# A nanobody against a ribonuclease P protein

A methionine at the very start of the target chain is the most distinctive residue of this site, which otherwise consists mostly of strands and loops carrying hydrophobic and basic side chains. The target is the protein component of ribonuclease P, a tRNA-processing enzyme, from Candidatus Woesebacteria.

Target sequence: MYQKKLFGASVLKRGDEKPTRFAFVISKKVNKNASQRNRIKRAMRESVRQSLTHTVKGYDLVFLAKKNIIKKLTEEIMRELNTFLREIKIVK

Starting nanobody: QVQLVETGGGLVQAGGSLRLSCAASGNIDDIIRMGWFRQAPGKQRELVAAIYILGGIKYADSVKGRFTISRDNTKGSVYLQMNSLKPEDTAVYYCAAKTVDNYSDEYDYWGRGTQVTVSS

Predicted complex (target, then binder):
């Protein structure tokens, strides 16, 4: 797993040519407020949606939100996630 | 807080088949990966197969083509179909779960294990 400031990331290469799949996991231990968990999920989903046409195929990516993500603005979350995806070459 | 219970172990002749089941209970929504591990006497515990939350699967080289991991999408249940069994597959088989409780690749919760014995 990759360790980043706002999240941990599990990366699995499936070995097929099907689209890369993403999961965004925010446990109740991280944030008990469902509205906040949904805000964070939406921010992370939007980051991926904007990059879909540039995404390498054949991977499963699971993001585990860290507690400090709660204080971050949507655009900051999106920037950190996009930087990571380019760093690991999932987005070209 | 995840509890794992394995069933389906036993004695089988070489070339035979067994199906292991693992039932998860408790905070199963926290599970992001489930795996089957095995430990033979005098050997280290080793990964046999893993299934990731999105459906990705990984096998040990020694079982590829013979073993199939699957899960029940409605439950936290995971299965290991073991075909073409060899004496070398004799071990205690453990179900394990990785959850959101840590950010490493370590599995957090373990079952008690079920014995699989393959006779020649």
């Amino acid at each position: 797993m990759y360790q980043k400031k706002l999240f941990g990331a599990s990366v699995l290469k499936r070995g097929d040519e099907k689209p890369t799949r993403f999961a965004f996991v925010i446990s109740k231990k991280v944030n008990k407020n469902a509205s906040q968990r949904n805000r964070i999920k939406r921010a992370m989903r939007e980051s991926v949606r904007q990059s879909l046409t540039h995404t390498v195929k054949g991977y499963d990516l699971v993001f585990l939100a860290k507690k400090n993500i709660i204080k971050k603005l949507t655009e900051e979350i999106m920037r950190e996630l996009n930087t990571f995806l380019r760093e690991i070459k999932i987005v070209k | 807080q995840v509890q794992l219970v394995e069933t389906g172990g036993g004695l089988v002749q070489a070339g035979g088949s067994l199906r292991l089941s693992c039932a998860a209970s408790g905070n199963i929504d926290d599970i992001i990966r489930m795996g089957w591990f095995r430990q033979a006497p005098g050997k280290q515990r080793e990964l046999v197969a893993a299934i990731y939350i999105l459906g990705g699967i990984k096998y040990a080289d020694s079982v590829k083509g013979r073993f199939t991991i699957s899960r029940d999408n409605t439950k936290g249940s995971v299965y290991l179909q073991m075909n073409s069994l060899k004496p070398e597959d004799t071990a205690v088989y453990y179900c394990a779960a990785k959850t959101v409780d840590n950010y490493s690749d370590e599995y957090d919760y373990w079952g008690r294990g079920t014995q699989v014995t393959v006779s020649s």

Every structure and outcome described here is computed, and none is measured. Numbering runs sequentially along each chain and follows no antibody scheme. Each variant is built on the working design, the best so far, and compared with it. Substitutions are always in the binder.

## CDR2 and CDR3 on the target's strands

Q: What does G56L, in CDR2, do to the starting design?

A: Predicted affinity is essentially unchanged. The glycine's backbone hydrogen bond to target D60 gives way to leucine contacts with target L12 and R14. Elsewhere, binder D30 and Y103 gain contacts, while R33 loses its hydrogen bond to target S10 and V100 leaves target S27. Gains and losses may cancel, and the starting design stays.

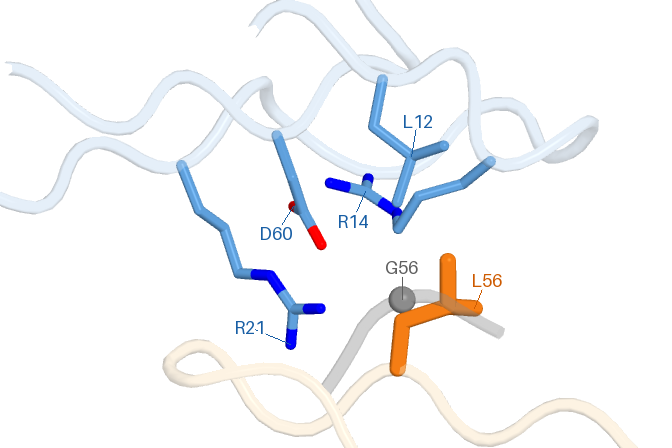
G56L with target L12, R14, R21 and D60, showing the old side chain in gray, the new one in orange and target residues in blue. Here and below, any dashes link polar atoms that lie close in one sampled model; some don't hold up in repeat predictions, and the text doesn't count them.

Q: How does Y103F, in CDR3, compare?

A: It scores below the working design. The tyrosine lies against target L64, A65 and K66 and hydrogen-bonds to the A65 backbone. Phenylalanine keeps L64, K66 and a backbone hydrogen bond to Q3, and it reaches M1 and G8, but it loses A65. The missing hydroxyl is the likely cost, and Y103 stays.

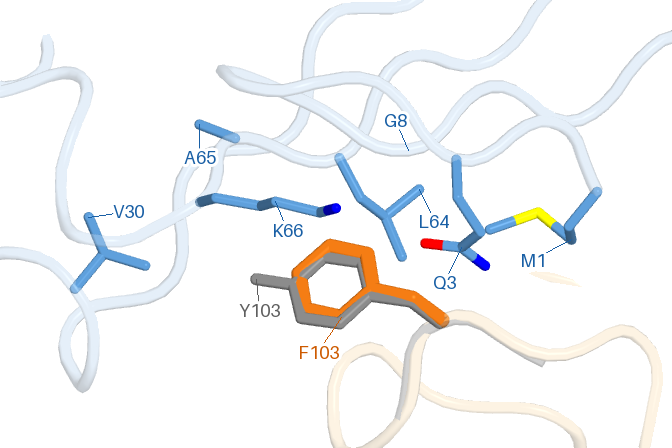
Y103F among target M1, Q3, G8, L64, A65 and K66.

Q: What follows from pairing I53P in CDR2 with D105V in CDR3?

A: The pair is computed to be strongly unfavorable, and no reliable complex emerges. Binder I53 ordinarily rests on target V62, while D105 touches target M1 and hydrogen-bonds to its backbone. Proline constrains the loop and valine has no polar side chain, so either could be responsible.

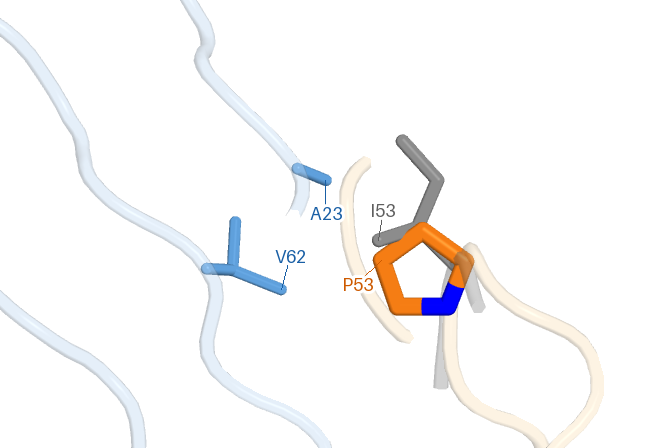
I53P beside target A23 and V62.

## CDR2 near target R21 and D60

Q: What is the effect of L54N, in CDR2?

A: Predicted affinity decreases sharply. Binder L54 nestles among target R21, F22, A23, D60 and V62, with a backbone hydrogen bond to R21. Asparagine yields no trustworthy placement of the nanobody, perhaps because a short amide cannot reproduce leucine's nonpolar fit.

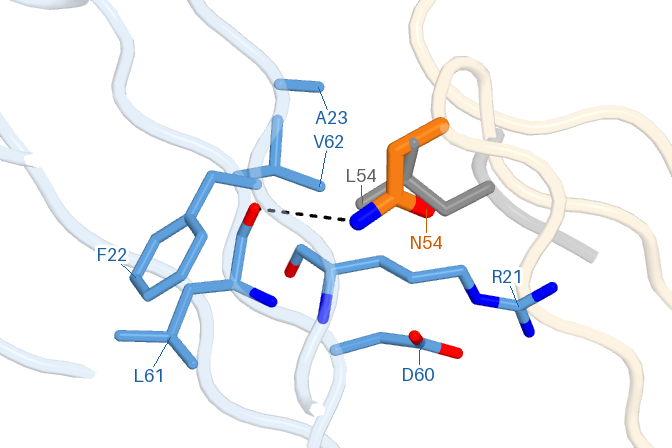
L54N with target R21, F22, A23, D60 and V62.

Q: How does the neighboring substitution G55Q fare?

A: It falls far below the working design, with no dependable binding geometry. Binder G55 only grazes target R21 and D60, so lost contacts explain little. The loop may need glycine's backbone freedom here, or may lack room for a side chain.

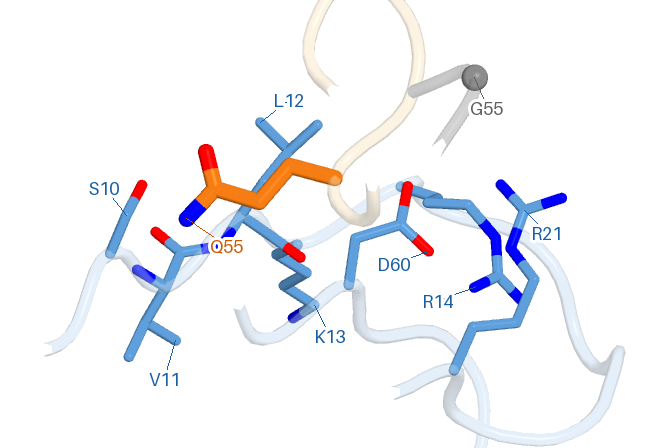
G55Q laid onto the earlier design's pose, near target L12, R14, R21 and D60.

Q: What happens with L54I?

A: This substitution is computed to be highly unfavorable, leaving the binding mode uncertain. Isoleucine has leucine's size and hydrophobicity but branches next to the backbone. That suggests shape matters in the hollow beside target F22 and A23.

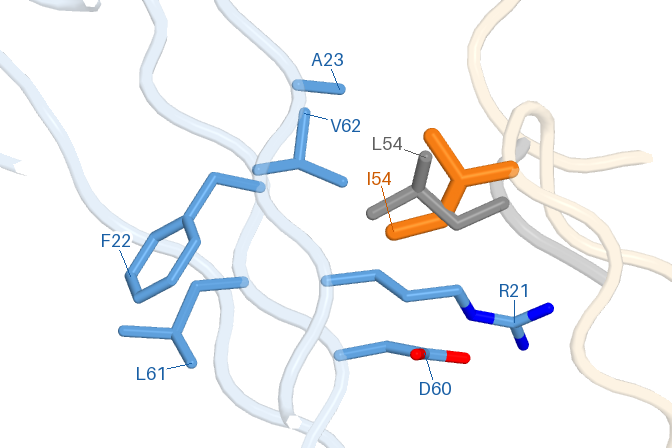
L54I with target R21, F22, A23, D60 and V62.

Q: And with L54K?

A: Predicted affinity drops steeply, and no convincing complex forms. Lysine could in principle pair with target D60, but it would also bring positive charge near R21 and replace a compact nonpolar group with a flexible chain. The starting design remains the working design.

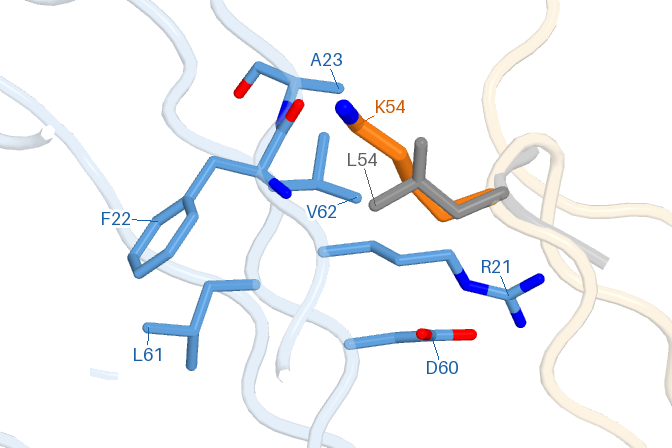
L54K laid onto the earlier design's pose, among target R21, F22, A23 and D60.

## Around target V25, L12 and A23

Q: Where does V100A, in CDR3, stand?

A: It scores above the working design. Valine touches target S27, whereas alanine sits against the nonpolar V25. Binder I32 also reaches V25, D30 hydrogen-bonds to target S27, and K98 meets target M1. The smaller side chain may let CDR1 and CDR3 settle closer to the target. V100A is carried forward.

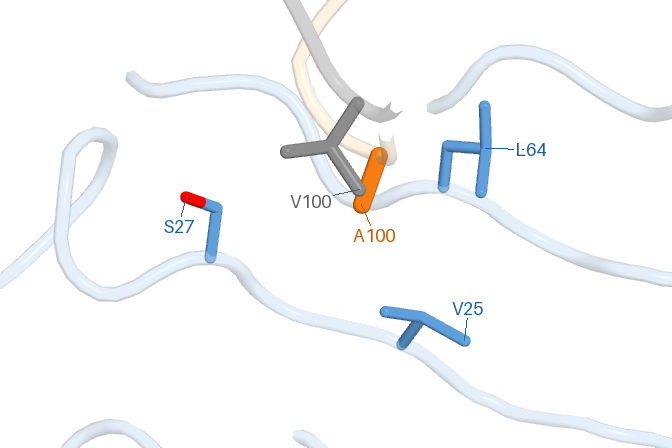
V100A near target V25, S27 and L64.

Q: What do Y52W and G56L, both in CDR2, do together?

A: Predicted affinity increases. Tryptophan takes over tyrosine's contact with target L12, and L56 trades the backbone hydrogen bond to D60 for contacts with L12 and R14. Together they may cover L12 more fully, offsetting lost contacts from binder R33, L54 and K98 to target S10, V62 and M1, respectively.

G56L alone made no difference earlier, but that was before V100A, so the gain cannot be assigned firmly to tryptophan. Both substitutions join the working design.

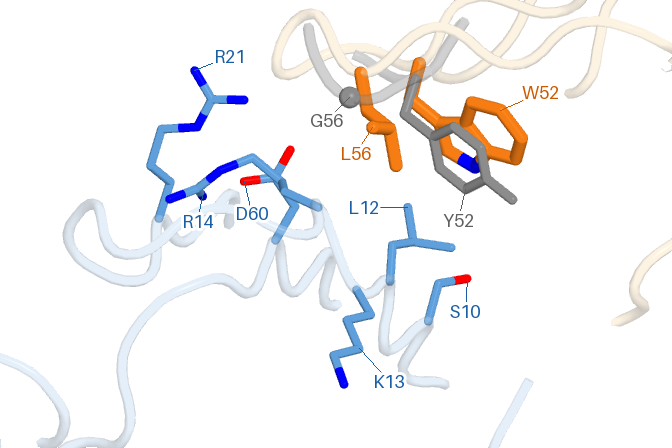
Y52W and G56L with target S10, L12, R14 and D60.

Q: How does L54N behave in this background?

A: It is again computed to be very unfavorable, with no credible docking arrangement. Although L54 no longer reaches target V62, it still fits against R21, F22, A23 and D60. The changes on either side apparently do not relieve the need for that fit.

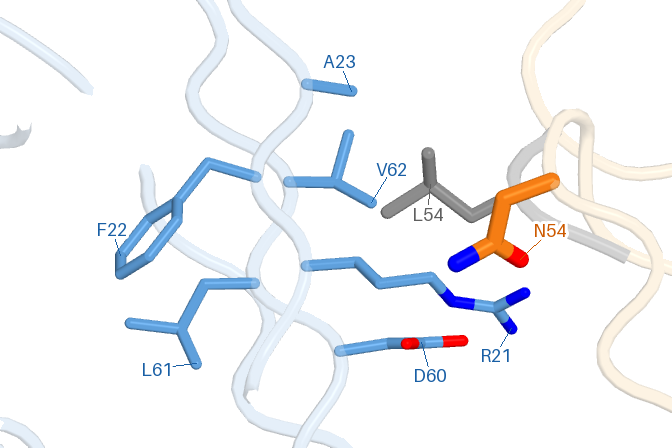
L54N laid onto the earlier design's pose, beside target R21, F22, A23 and D60.

Q: What comes of L54Q in CDR2 combined with D101L in CDR3?

A: The variant scores far below the working design. Glutamine adds hydrogen bonds to the backbone of target R21 and L61 but loses close packing with R21 and F22. Leucine at 101 touches target S27 and K29 but cannot keep aspartate's salt bridge to K29. The position 54 change is suspect given the earlier variants, though the two effects cannot be separated.

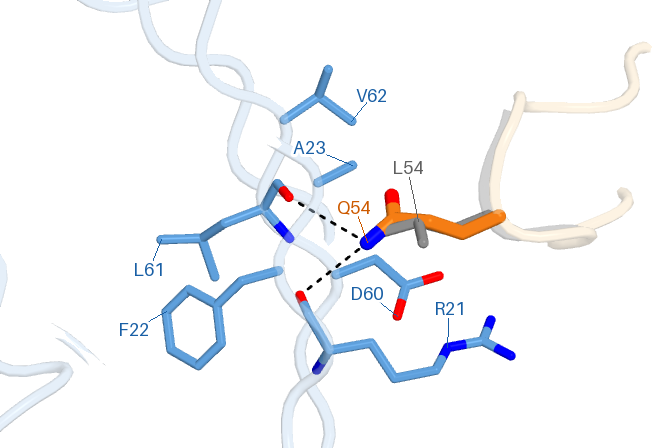
L54Q among target R21, F22, A23, D60 and L61.

## CDR3 from target M1 to K29

Q: What does Y103S do?

A: Predicted affinity decreases greatly, and the nanobody has no well-defined position. Serine retains a hydroxyl but is too short to span target L64, A65 and K66 as tyrosine does. Taken with Y103F, this suggests that both the ring and the hydroxyl at its tip contribute.

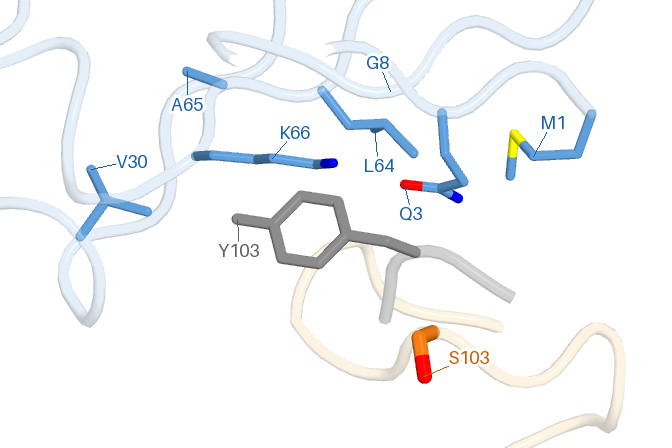
Y103S with target Q3, L64, A65 and K66.

Q: What about S104V, one position along?

A: It is computed to be markedly unfavorable. Serine and valine each only brush target M1, but neighboring binder D105 loses both its hydrogen bond and its packing with M1. The branched valine may reshape the loop and so act indirectly.

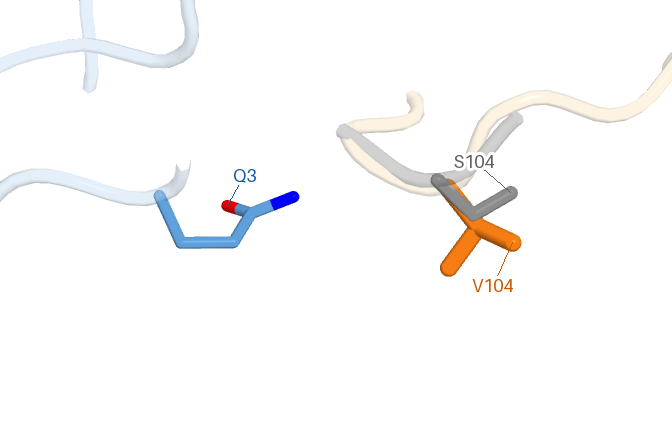
S104V near target Q3.

Q: What results from restoring valine with A100V?

A: The variant lands far below the working design. Valine still touches target V25, but binder D101 loses its packing against target K29, and Y103 loses packing with A65 while gaining it with Q3. Extra bulk seems to displace the rest of CDR3, consistent with the earlier gain from V100A.

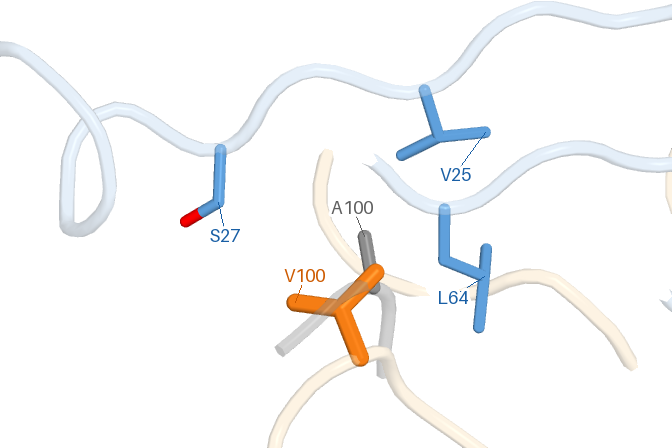
A100V beside target V25, S27 and L64.

Q: How does D105Q compare?

A: Predicted affinity falls substantially. Aspartate holds target M1 through packing and a hydrogen bond to its backbone, whereas glutamine makes no lasting target contact. A short, negatively charged side chain plausibly suits the start of the target chain better than a longer, neutral one.

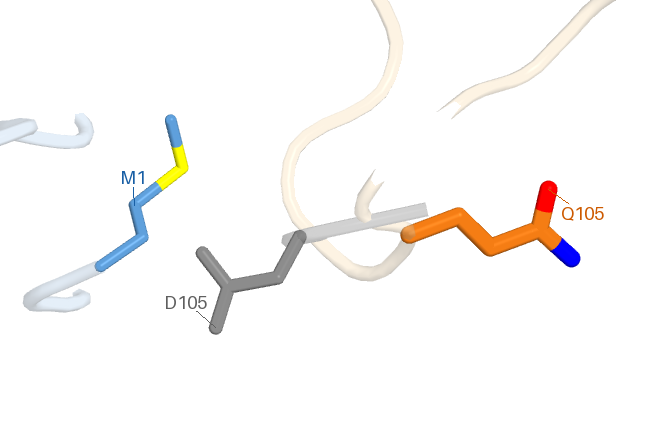
D105Q with target M1.

Q: What is the effect of D101E?

A: It is computed to be favorable. Glutamate stays against target K29, although aspartate's salt bridge is no longer seen. Meanwhile, binder I32 gains contact with target V62, and A100 with target L64. The longer side chain may let the loops seat better on this hydrophobic surface while keeping negative charge near the lysine. D101E enters the working design.

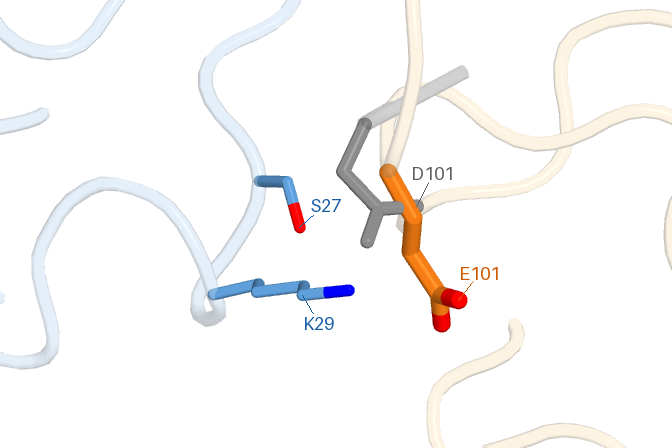
D101E near target S27 and K29.

## The three loops along the strands

Q: What do D29L in CDR1 and L56E in CDR2 do together?

A: Predicted affinity decreases. Binder position 29 only skims target V25 with either side chain. Glutamate at 56 keeps the contacts with target L12 and R14 but sits close to the like-charged D60. Repulsion is a plausible cause, though D29L may contribute, and neither substitution is kept.

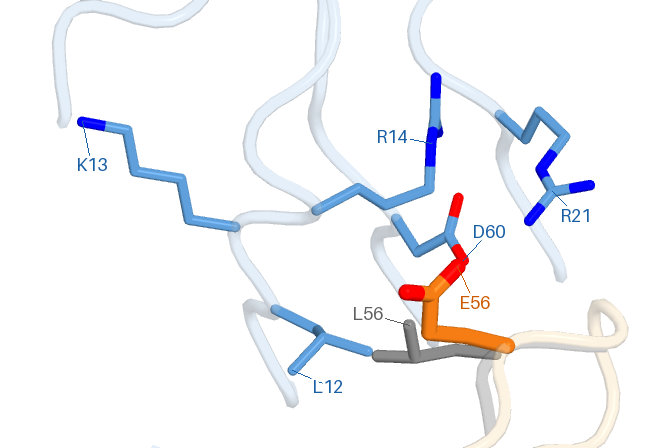
L56E with target L12, R14, R21 and D60.

Q: How does T99D, in CDR3, fare?

A: It scores far below the working design. Threonine makes only glancing contact with target L64, and aspartate has no persistent partner on the target. Binder I32, A100 and D105 lose packing with target V62, L64 and M1, respectively, which suggests a shifted loop. Binder E101 gains a salt bridge to target K29, evidently too little to compensate.

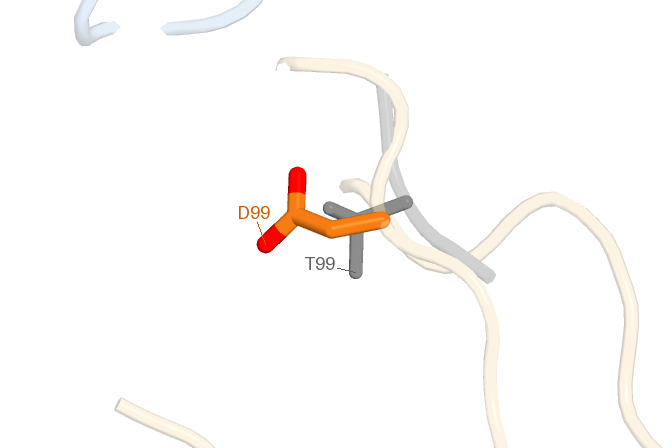
T99D, with no target residue close enough to be drawn.

Q: What happens with L54Y, in CDR2?

A: It is computed to be strongly unfavorable. Tyrosine touches the same target residues as leucine, exchanging the backbone hydrogen bond to R21 for bonds to the F22 and A23 backbone. However, binder I53 moves from target V62 to A23, L56 leaves R14, and D105 loses packing with M1. The larger ring probably fits only by displacing its neighbors.

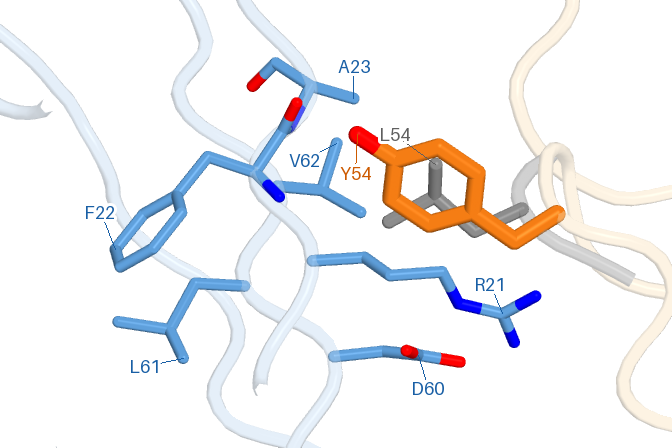
L54Y among target R21, F22, A23, D60 and V62.

## The whole interface

The best design carries Y52W, G56L, V100A and D101E. It scores far above the start, and its interface is predicted with confidence.

Final nanobody: QVQLVETGGGLVQAGGSLRLSCAASGNIDDIIRMGWFRQAPGKQRELVAAIWILGLIKYADSVKGRFTISRDNTKGSVYLQMNSLKPEDTAVYYCAAKTAENYSDEYDYWGRGTQVTVSS

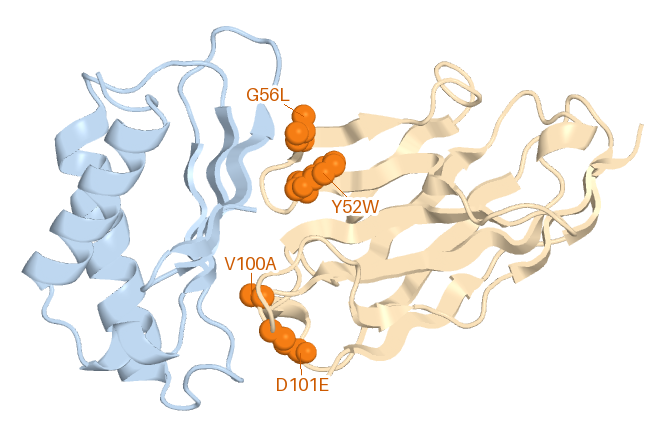
The final complex, with the target in pale blue, the binder in pale orange and side chains that differ from the start as orange spheres.

The predictions favor two main anchors. One is leucine at binder position 54, fitted against target R21, F22, A23 and D60, with glycine beside it at 55. The other is tyrosine at 103, whose ring lies along target L64 to K66 and whose hydroxyl appears to secure the A65 backbone.

Around these anchors, the models favor nonpolar cover for the strands: binder W52 and L56 together over target L12, I32 and I53 on V62, and a small alanine at 100 against V25 and L64. Acidic side chains suit the edges, with glutamate at 101 beside target K29, aspartate at 105 on M1, and D30 hydrogen-bonded to S27.

The predictions argue against polar, charged, differently branched or aromatic replacements at 54, added bulk at 100 and, less certainly, negative charge near target D60. They also favor leaving binder G55, T99 and S104 alone, since these hardly touch the target yet appear to support the residues that do.